Client: The target is acyl carrier protein from Acetobacter: MNSELISKKLIRVFCEAFPSLTKESAPDATIDNTPGWDSLATLTLFTLIEERMGIKIGYDSLTTVKSFSDIKKEIEKEVK

The starting binder is a nanobody, numbered sequentially along its chain: EVQLVESGGGLVQAGGSLRLSCVASGIDVSRNLIAWYRQPPGNERDWVATIYRDILLYADSVKGRFTVSRDNAKNTLYLQMNSLEPEDTATYYCWDLRSRIWGQGTLVTVSS

The predicted pose of the binder on its target:
Amino acid sequence: MNSELISKKLIRVFCEAFPSLTKESAPDATIDNTPGWDSLATLTLFTLIEERMGIKIGYDSLTTVKSFSDIKKEIEKEVK
Amino acid sequence: EVQLVESGGGLVQAGGSLRLSCVASGIDVSRNLIAWYRQPPGNERDWVATIYRDILLYADSVKGRFTVSRDNAKNTLYLQMNSLEPEDTATYYCWDLRSRIWGQGTLVTVSS
Repeated sequence: MNSELISKKLIRVFCEAFPSLTKESAPDATIDNTPGWDSLATLTLFTLIEERMGIKIGYDSLTTVKSFSDIKKEIEKEVK
Repeated sequence: EVQLVESGGGLVQAGGSLRLSCVASGIDVSRNLIAWYRQPPGNERDWVATIYRDILLYADSVKGRFTVSRDNAKNTLYLQMNSLEPEDTATYYCWDLRSRIWGQGTLVTVSS
């Protein structure tokens, strides 16, 4: 799975988790600019990524990821 | 069919404690993300606490006072609420991420 396909699938996950996001805005999402991004939302994202993409991100990362870009990096580590 | 049934709500004085239960059917509480929410009178539902596998998460407003747990054999989640304040007055709900199903809620009233 290449970086472009990861981004496309991750955009869909973000839009599912955050109604305020669009396909255009999701890649730029951060905890600071996305309403409702609390710790439940981060866990929700990881759960959806596993379910929609078949990729399990280690839960050690729940406190360190703060953006779409951070989560994409975690996904790329798992598919390398 | 997914069903979540909350119970254990009631009237309690400030400083008191209550334990809420959420009995699930149609899903396995050990394998699904199920969250506690609350809806104060006239307000939106707010997330309270979640247990998922080994991960426990709490909203800042309840940290140190509320504890979430589960009993896999009974397919039940619990919310232990200690040091209750009048601001904790709300209807408390379970919610399942996968099915998007809510329980019917259980009312907690904290009097001063």

Consultant: All structures and binding effects here are predictions, not measurements, and may be mistaken.

Client: In the first trial, which way, if any, would L33Q, T50V and D54E move binding?

Consultant: Sharply upward, by prediction. In CDR1, L33 only rests against target L43, whereas Q33 also reaches T47 and hydrogen-bonds to T44 and T47. In CDR2, V50 adds target L43 to the L40 contact, and E54 gains Y59. An amide suits threonine hydroxyls and valine suits leucines, but no single change can be credited. This becomes the baseline.

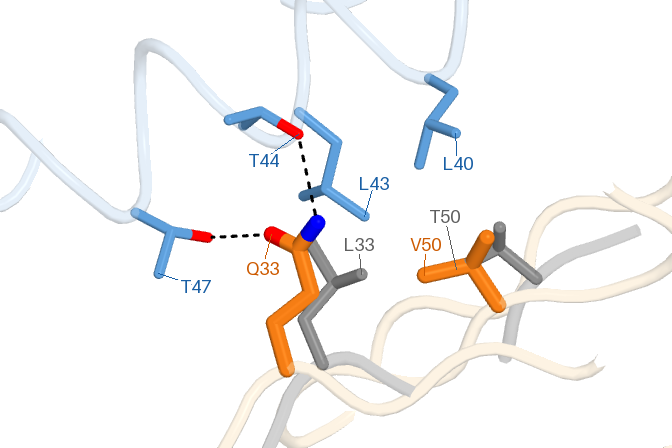
L33Q and T50V beside target L40, L43, T44 and T47, with old side chains gray, new ones orange and target residues blue. The close-ups each come from a single predicted structure, whose polar contacts are dashed; the text counts only contacts that most of the models share.

Client: True or false: R53N would cost the binder some binding.

Consultant: True, and the predicted loss is large. R53, in CDR2, forms a salt bridge with target E50, despite the like-charged K56 nearby. Short, neutral asparagine cannot replace that bridge, which may be the cause, though the variant has no reliable pose.

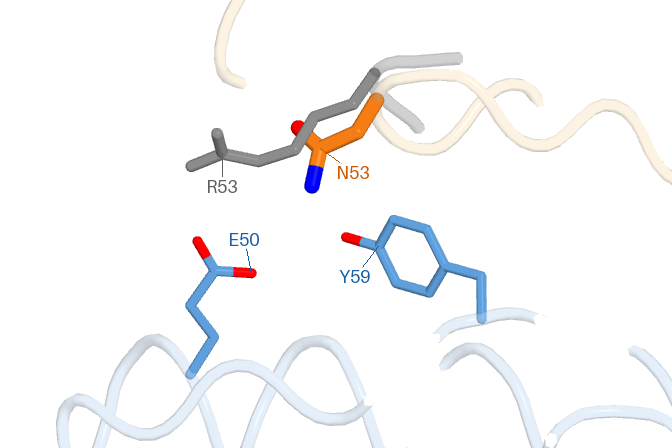
R53N laid onto the earlier pose, with target E50 and Y59.

Client: I'm curious whether Q33H, R53W and R98H leave the target more firmly bound than the baseline does.

Consultant: No, far less firmly in the model. They replace the residue that hydrogen-bonds to target T44 and T47 and both arginines that pair with E50 and E51. Without a trustworthy pose, I can't divide the blame.

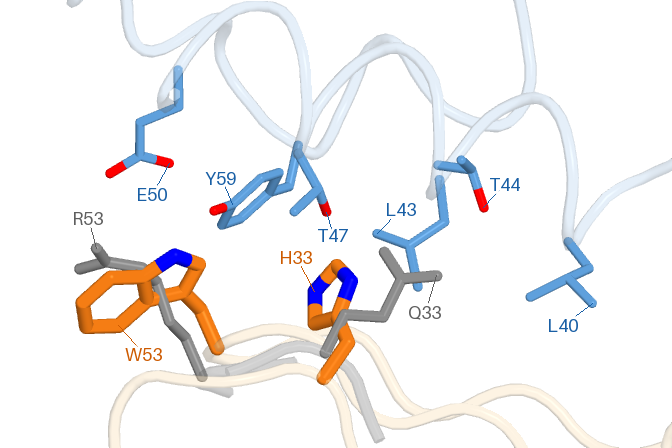
Q33H and R53W laid onto the earlier pose, with target L40, L43, T44, T47, E50 and Y59.

Client: Does I55L do anything to binding?

Consultant: Yes, it is predicted to weaken it greatly. I55, in CDR2, nestles against target L43, Y59 and L62, and leucine loses L43. It is equally hydrophobic but branches farther from the backbone, so shape seems to matter.

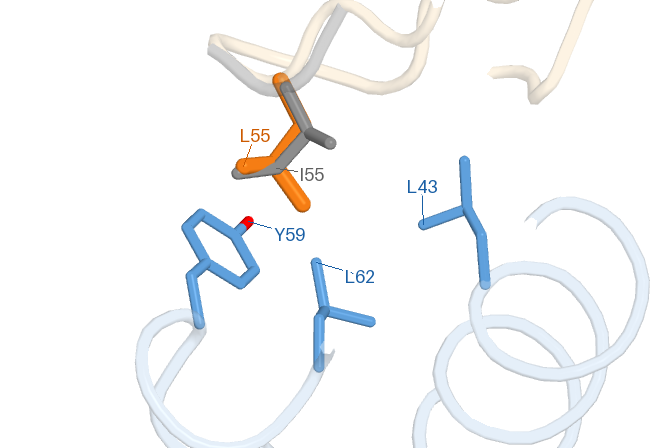
I55L with target L43, Y59 and L62.

Client: What would you expect from Q33P, L57F and R100S?

Consultant: Expect much weaker binding. Proline lacks the amide that bonds to target T44 and T47, phenylalanine adds bulk where L57 meets S39 and L43, and serine gives up the salt bridge to E16. Any could matter, and the pose is too uncertain to tell.

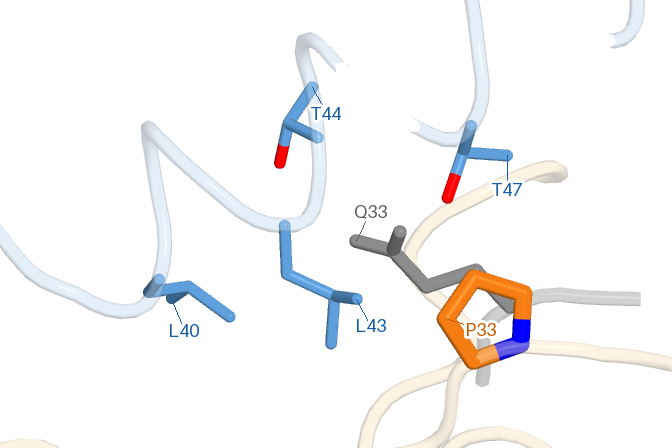
Q33P with target L40, L43, T44 and T47.

Client: In what direction would V50I, Y52H and R98H move binding?

Consultant: Steeply downward, the predictions say. In the baseline, V50 lies against target L40 and L43, Y52 touches L43 and T47 and hydrogen-bonds to E50, and R98 pairs with E51. No dependable pose shows what their replacements do.

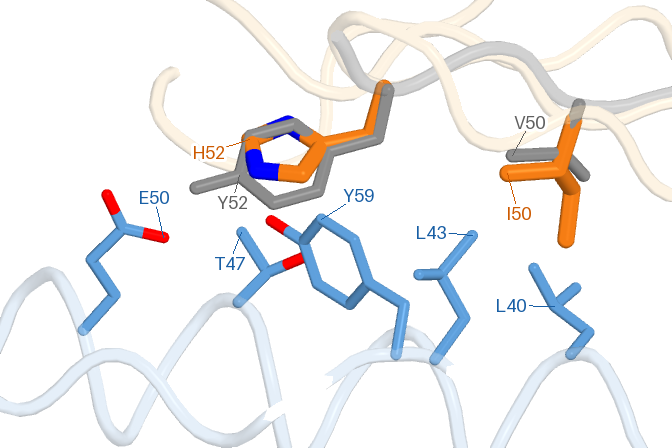
Y52H and V50I laid onto the earlier pose, with target L40, L43, T47, E50 and Y59.

Client: True or false: R53K, E54Y and L97F would cost binding.

Consultant: True, much of it is predicted to go. Yet K53 keeps the bridge to target E50, and F97 adds L48 to its T44 and T47 contacts. Y54 only grazes target Y59, which binder Y52 now touches. These contacts don't explain so large a drop.

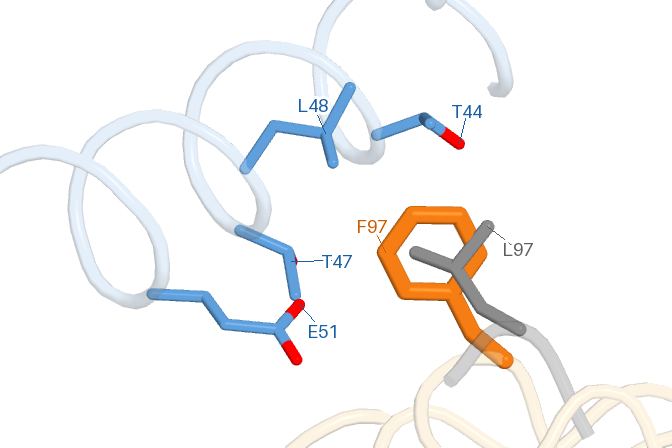
L97F with target T44, T47, L48 and E51.

Client: Would I55S hold the target more firmly than the baseline?

Consultant: No, far less firmly, as modelled. Small, polar serine keeps target Y59 but loses L43 and L62, probably leaving that hydrophobic patch poorly covered. A new salt bridge from binder E54 to target K56 doesn't compensate.

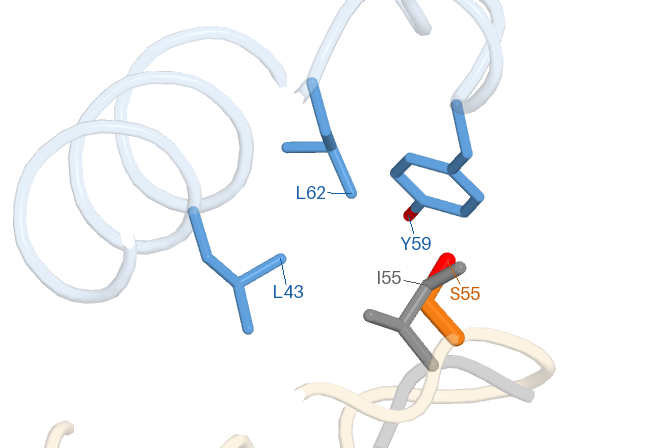
I55S with target L43, Y59 and L62.

Client: Does L97F alone affect binding?

Consultant: Yes, it weakens predicted binding. This CDR3 leucine sits on target T44 and T47; phenylalanine trades T47 for L48. Binder Q33 also stops packing against T47, and R98 loses its bridge to E51, suggesting that the ring disturbs its neighbors.

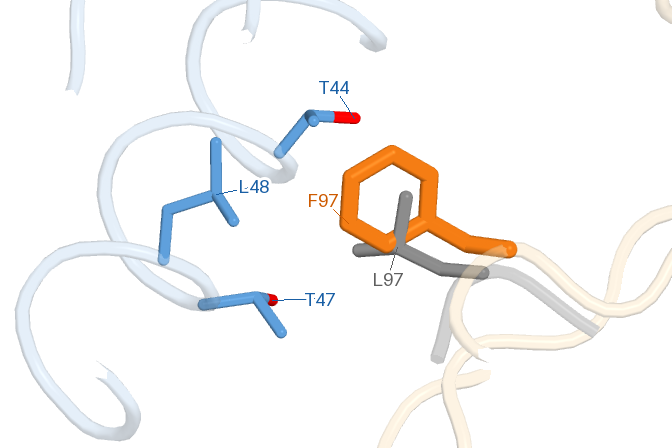
L97F with target T44, T47 and L48.

Client: What would you expect if R98L were applied?

Consultant: Expect stronger binding, probably. This CDR3 position exchanges a salt bridge with target E51 for packing against the same residue. An exposed charge pair can be worth little, since water competes for both partners, which might apply here. L98 joins the baseline.

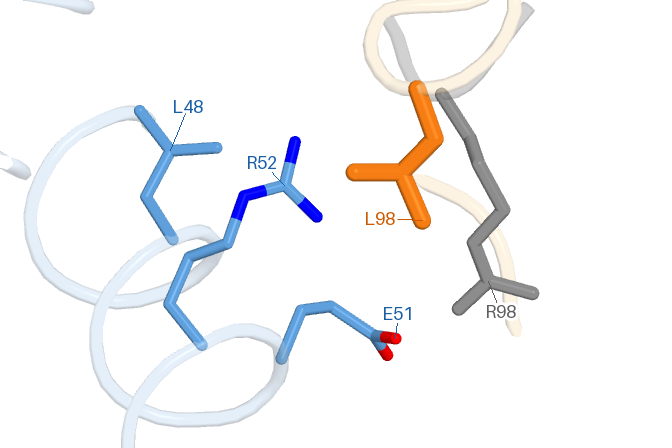
R98L with target L48, E51 and R52.

Client: Which way would Y52N and L98N move binding?

Consultant: Downward, by prediction. N52 hydrogen-bonds to target Y59 but gives up tyrosine's contacts with L43, T47 and E50, while N98 hardly reaches E51. Both may be too small, even though binder E54 gains a bridge to target K56.

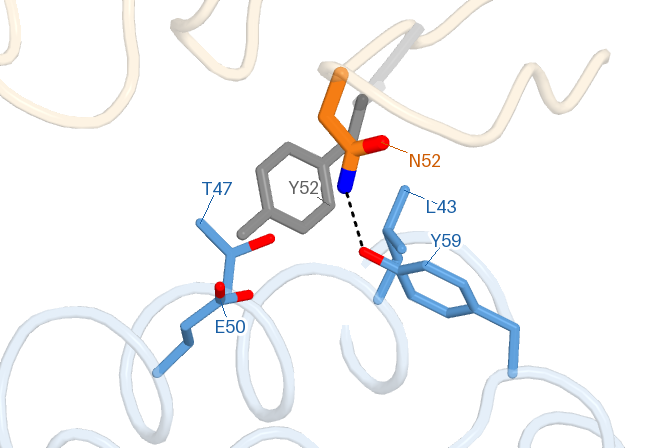
Y52N with target L43, T47, E50 and Y59.

Client: True or false: I55V would cost some binding.

Consultant: False; predicted binding is about the same. Valine keeps target L43, Y59 and L62. Like isoleucine, and unlike leucine or serine, it branches next to the backbone, which may be what this patch needs. The baseline keeps I55.

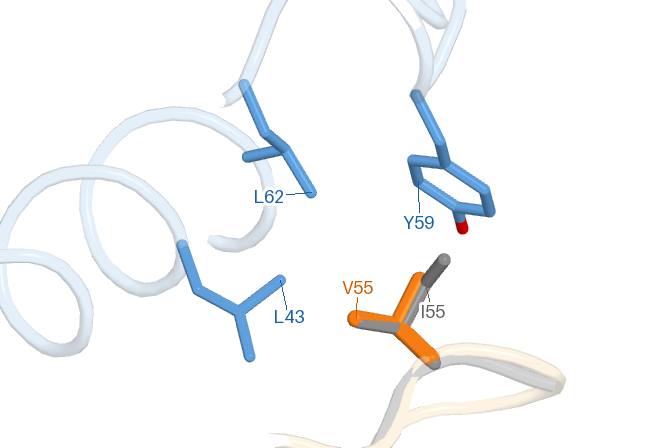
I55V with target L43, Y59 and L62.

Client: I'd like your view on whether Y52R and L56E bind the target more firmly than the baseline.

Consultant: Yes, more firmly in the model. Binder R52 gives up target L43 but forms salt bridges with E50 and E51, hydrogen-bonds to T47 and Y59, and still packs against T47. Position 56 has no lasting contact either way. Arginine is the likelier contributor, though this trial doesn't isolate it. Both changes enter the baseline.

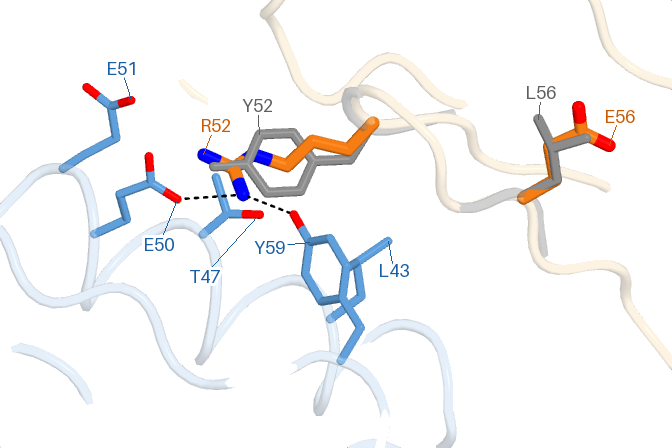
Y52R and L56E with target L43, T47, E50, E51 and Y59.

Client: Do R31S and L98K do anything to binding?

Consultant: Not really; together they are predicted to be neutral. R31, in CDR1, only brushes target E51, and serine loses that touch. K98 packs against E51 as leucine does, without a salt bridge, so its carbon chain may do the same job. The baseline stands.

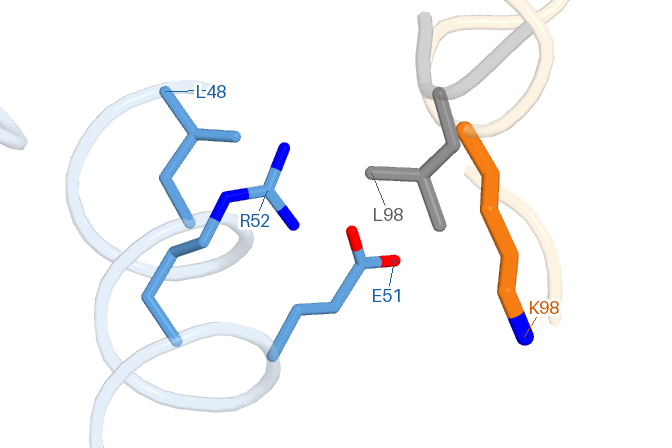
L98K with target L48, E51 and R52.

Client: What would you expect from R52F in the binder?

Consultant: Expect weaker binding, most likely. Phenylalanine lies against target L43, T47 and Y59 but loses both salt bridges and both hydrogen bonds. This lone change suggests that arginine's polar network is worth more than the extra packing.

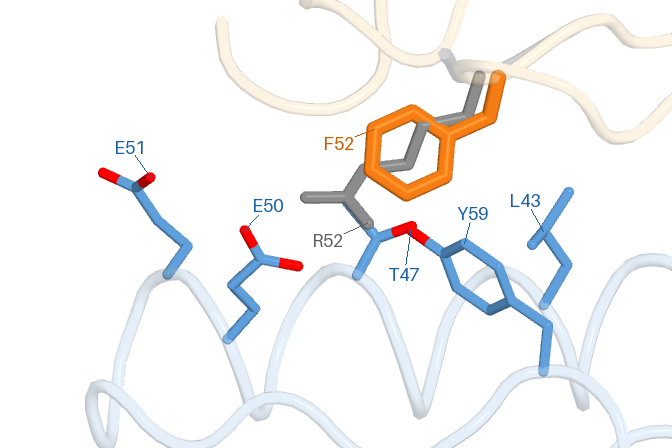
R52F with target L43, T47, E50, E51 and Y59.

Client: In what direction, if any, would E54D move binding?

Consultant: None; predicted binding stays about level. The shorter aspartate loses target Y59, so that contact seems to matter little. This hints that the first trial's gain comes mainly from L33Q, T50V or both. The baseline keeps E54.

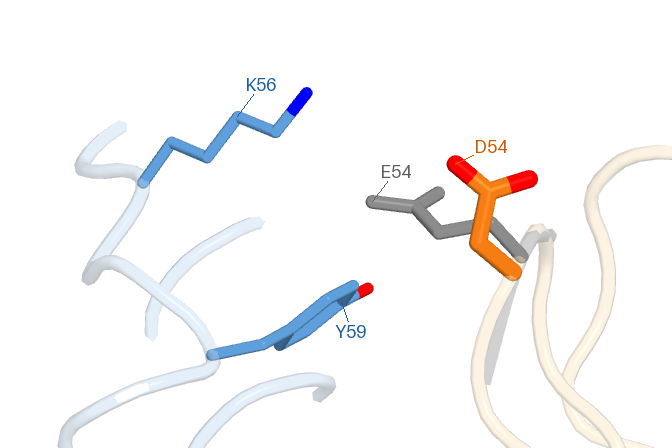
E54D with target K56 and Y59.

Client: True or false: R52K and L98P would cost binding.

Consultant: True, the model shows a loss. K52 retains the bridge to target E50 and the hydrogen bond to T47, and packs against L43 and Y59, but loses the E51 bridge and the Y59 hydrogen bond. Lysine's single amine may serve fewer partners than arginine's broad head. P98 also scarcely touches E51, so either change could be responsible.

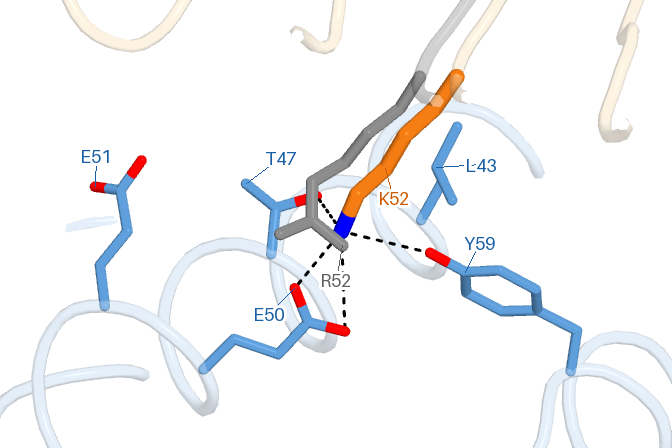
R52K with target L43, T47, E50, E51 and Y59.

Client: Which design comes out best overall?

Consultant: The one carrying L33Q, T50V, Y52R, D54E, L56E and R98L, predicted to bind far better than the start, with a confidently modelled interface: EVQLVESGGGLVQAGGSLRLSCVASGIDVSRNQIAWYRQPPGNERDWVAVIRREIELYADSVKGRFTVSRDNAKNTLYLQMNSLEPEDTATYYCWDLLSRIWGQGTLVTVSS

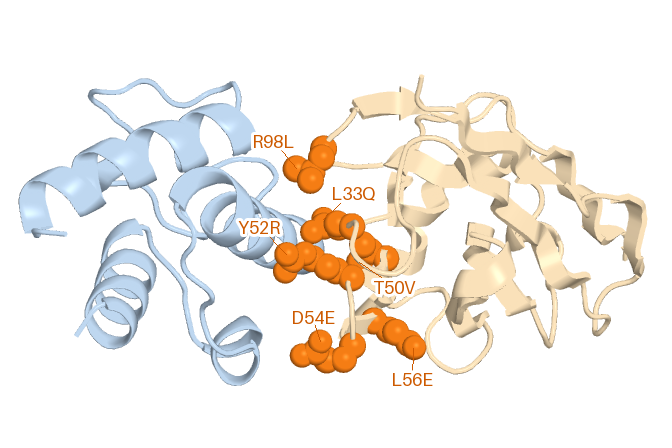
The final complex, with the target pale blue, the binder pale orange and side chains that differ from the start as orange spheres.

Client: So what does this target want from a binder?

Consultant: The predictions favor hydrophobic cover for target L40, L43, Y59 and L62, supplied by binder W47, V50, L57 and a branched isoleucine or valine at 55. Beside that, they favor polar partners: Q33 for target T44 and T47, and arginines at binder 52 and 53 for the acidic E50 and E51. In CDR3, they favor leucine at 97 and a side chain that packs against target E51 at 98. Binder R100 pairs with target E16, though its value is never isolated, and position 54 accepts either acid.

They argue against leucine or serine at binder 55, asparagine at 53, and phenylalanine at 52 or 97. Histidine or proline at 33 and lysine at 52 or 53 fare poorly too, but only alongside other changes, so those warnings are less certain.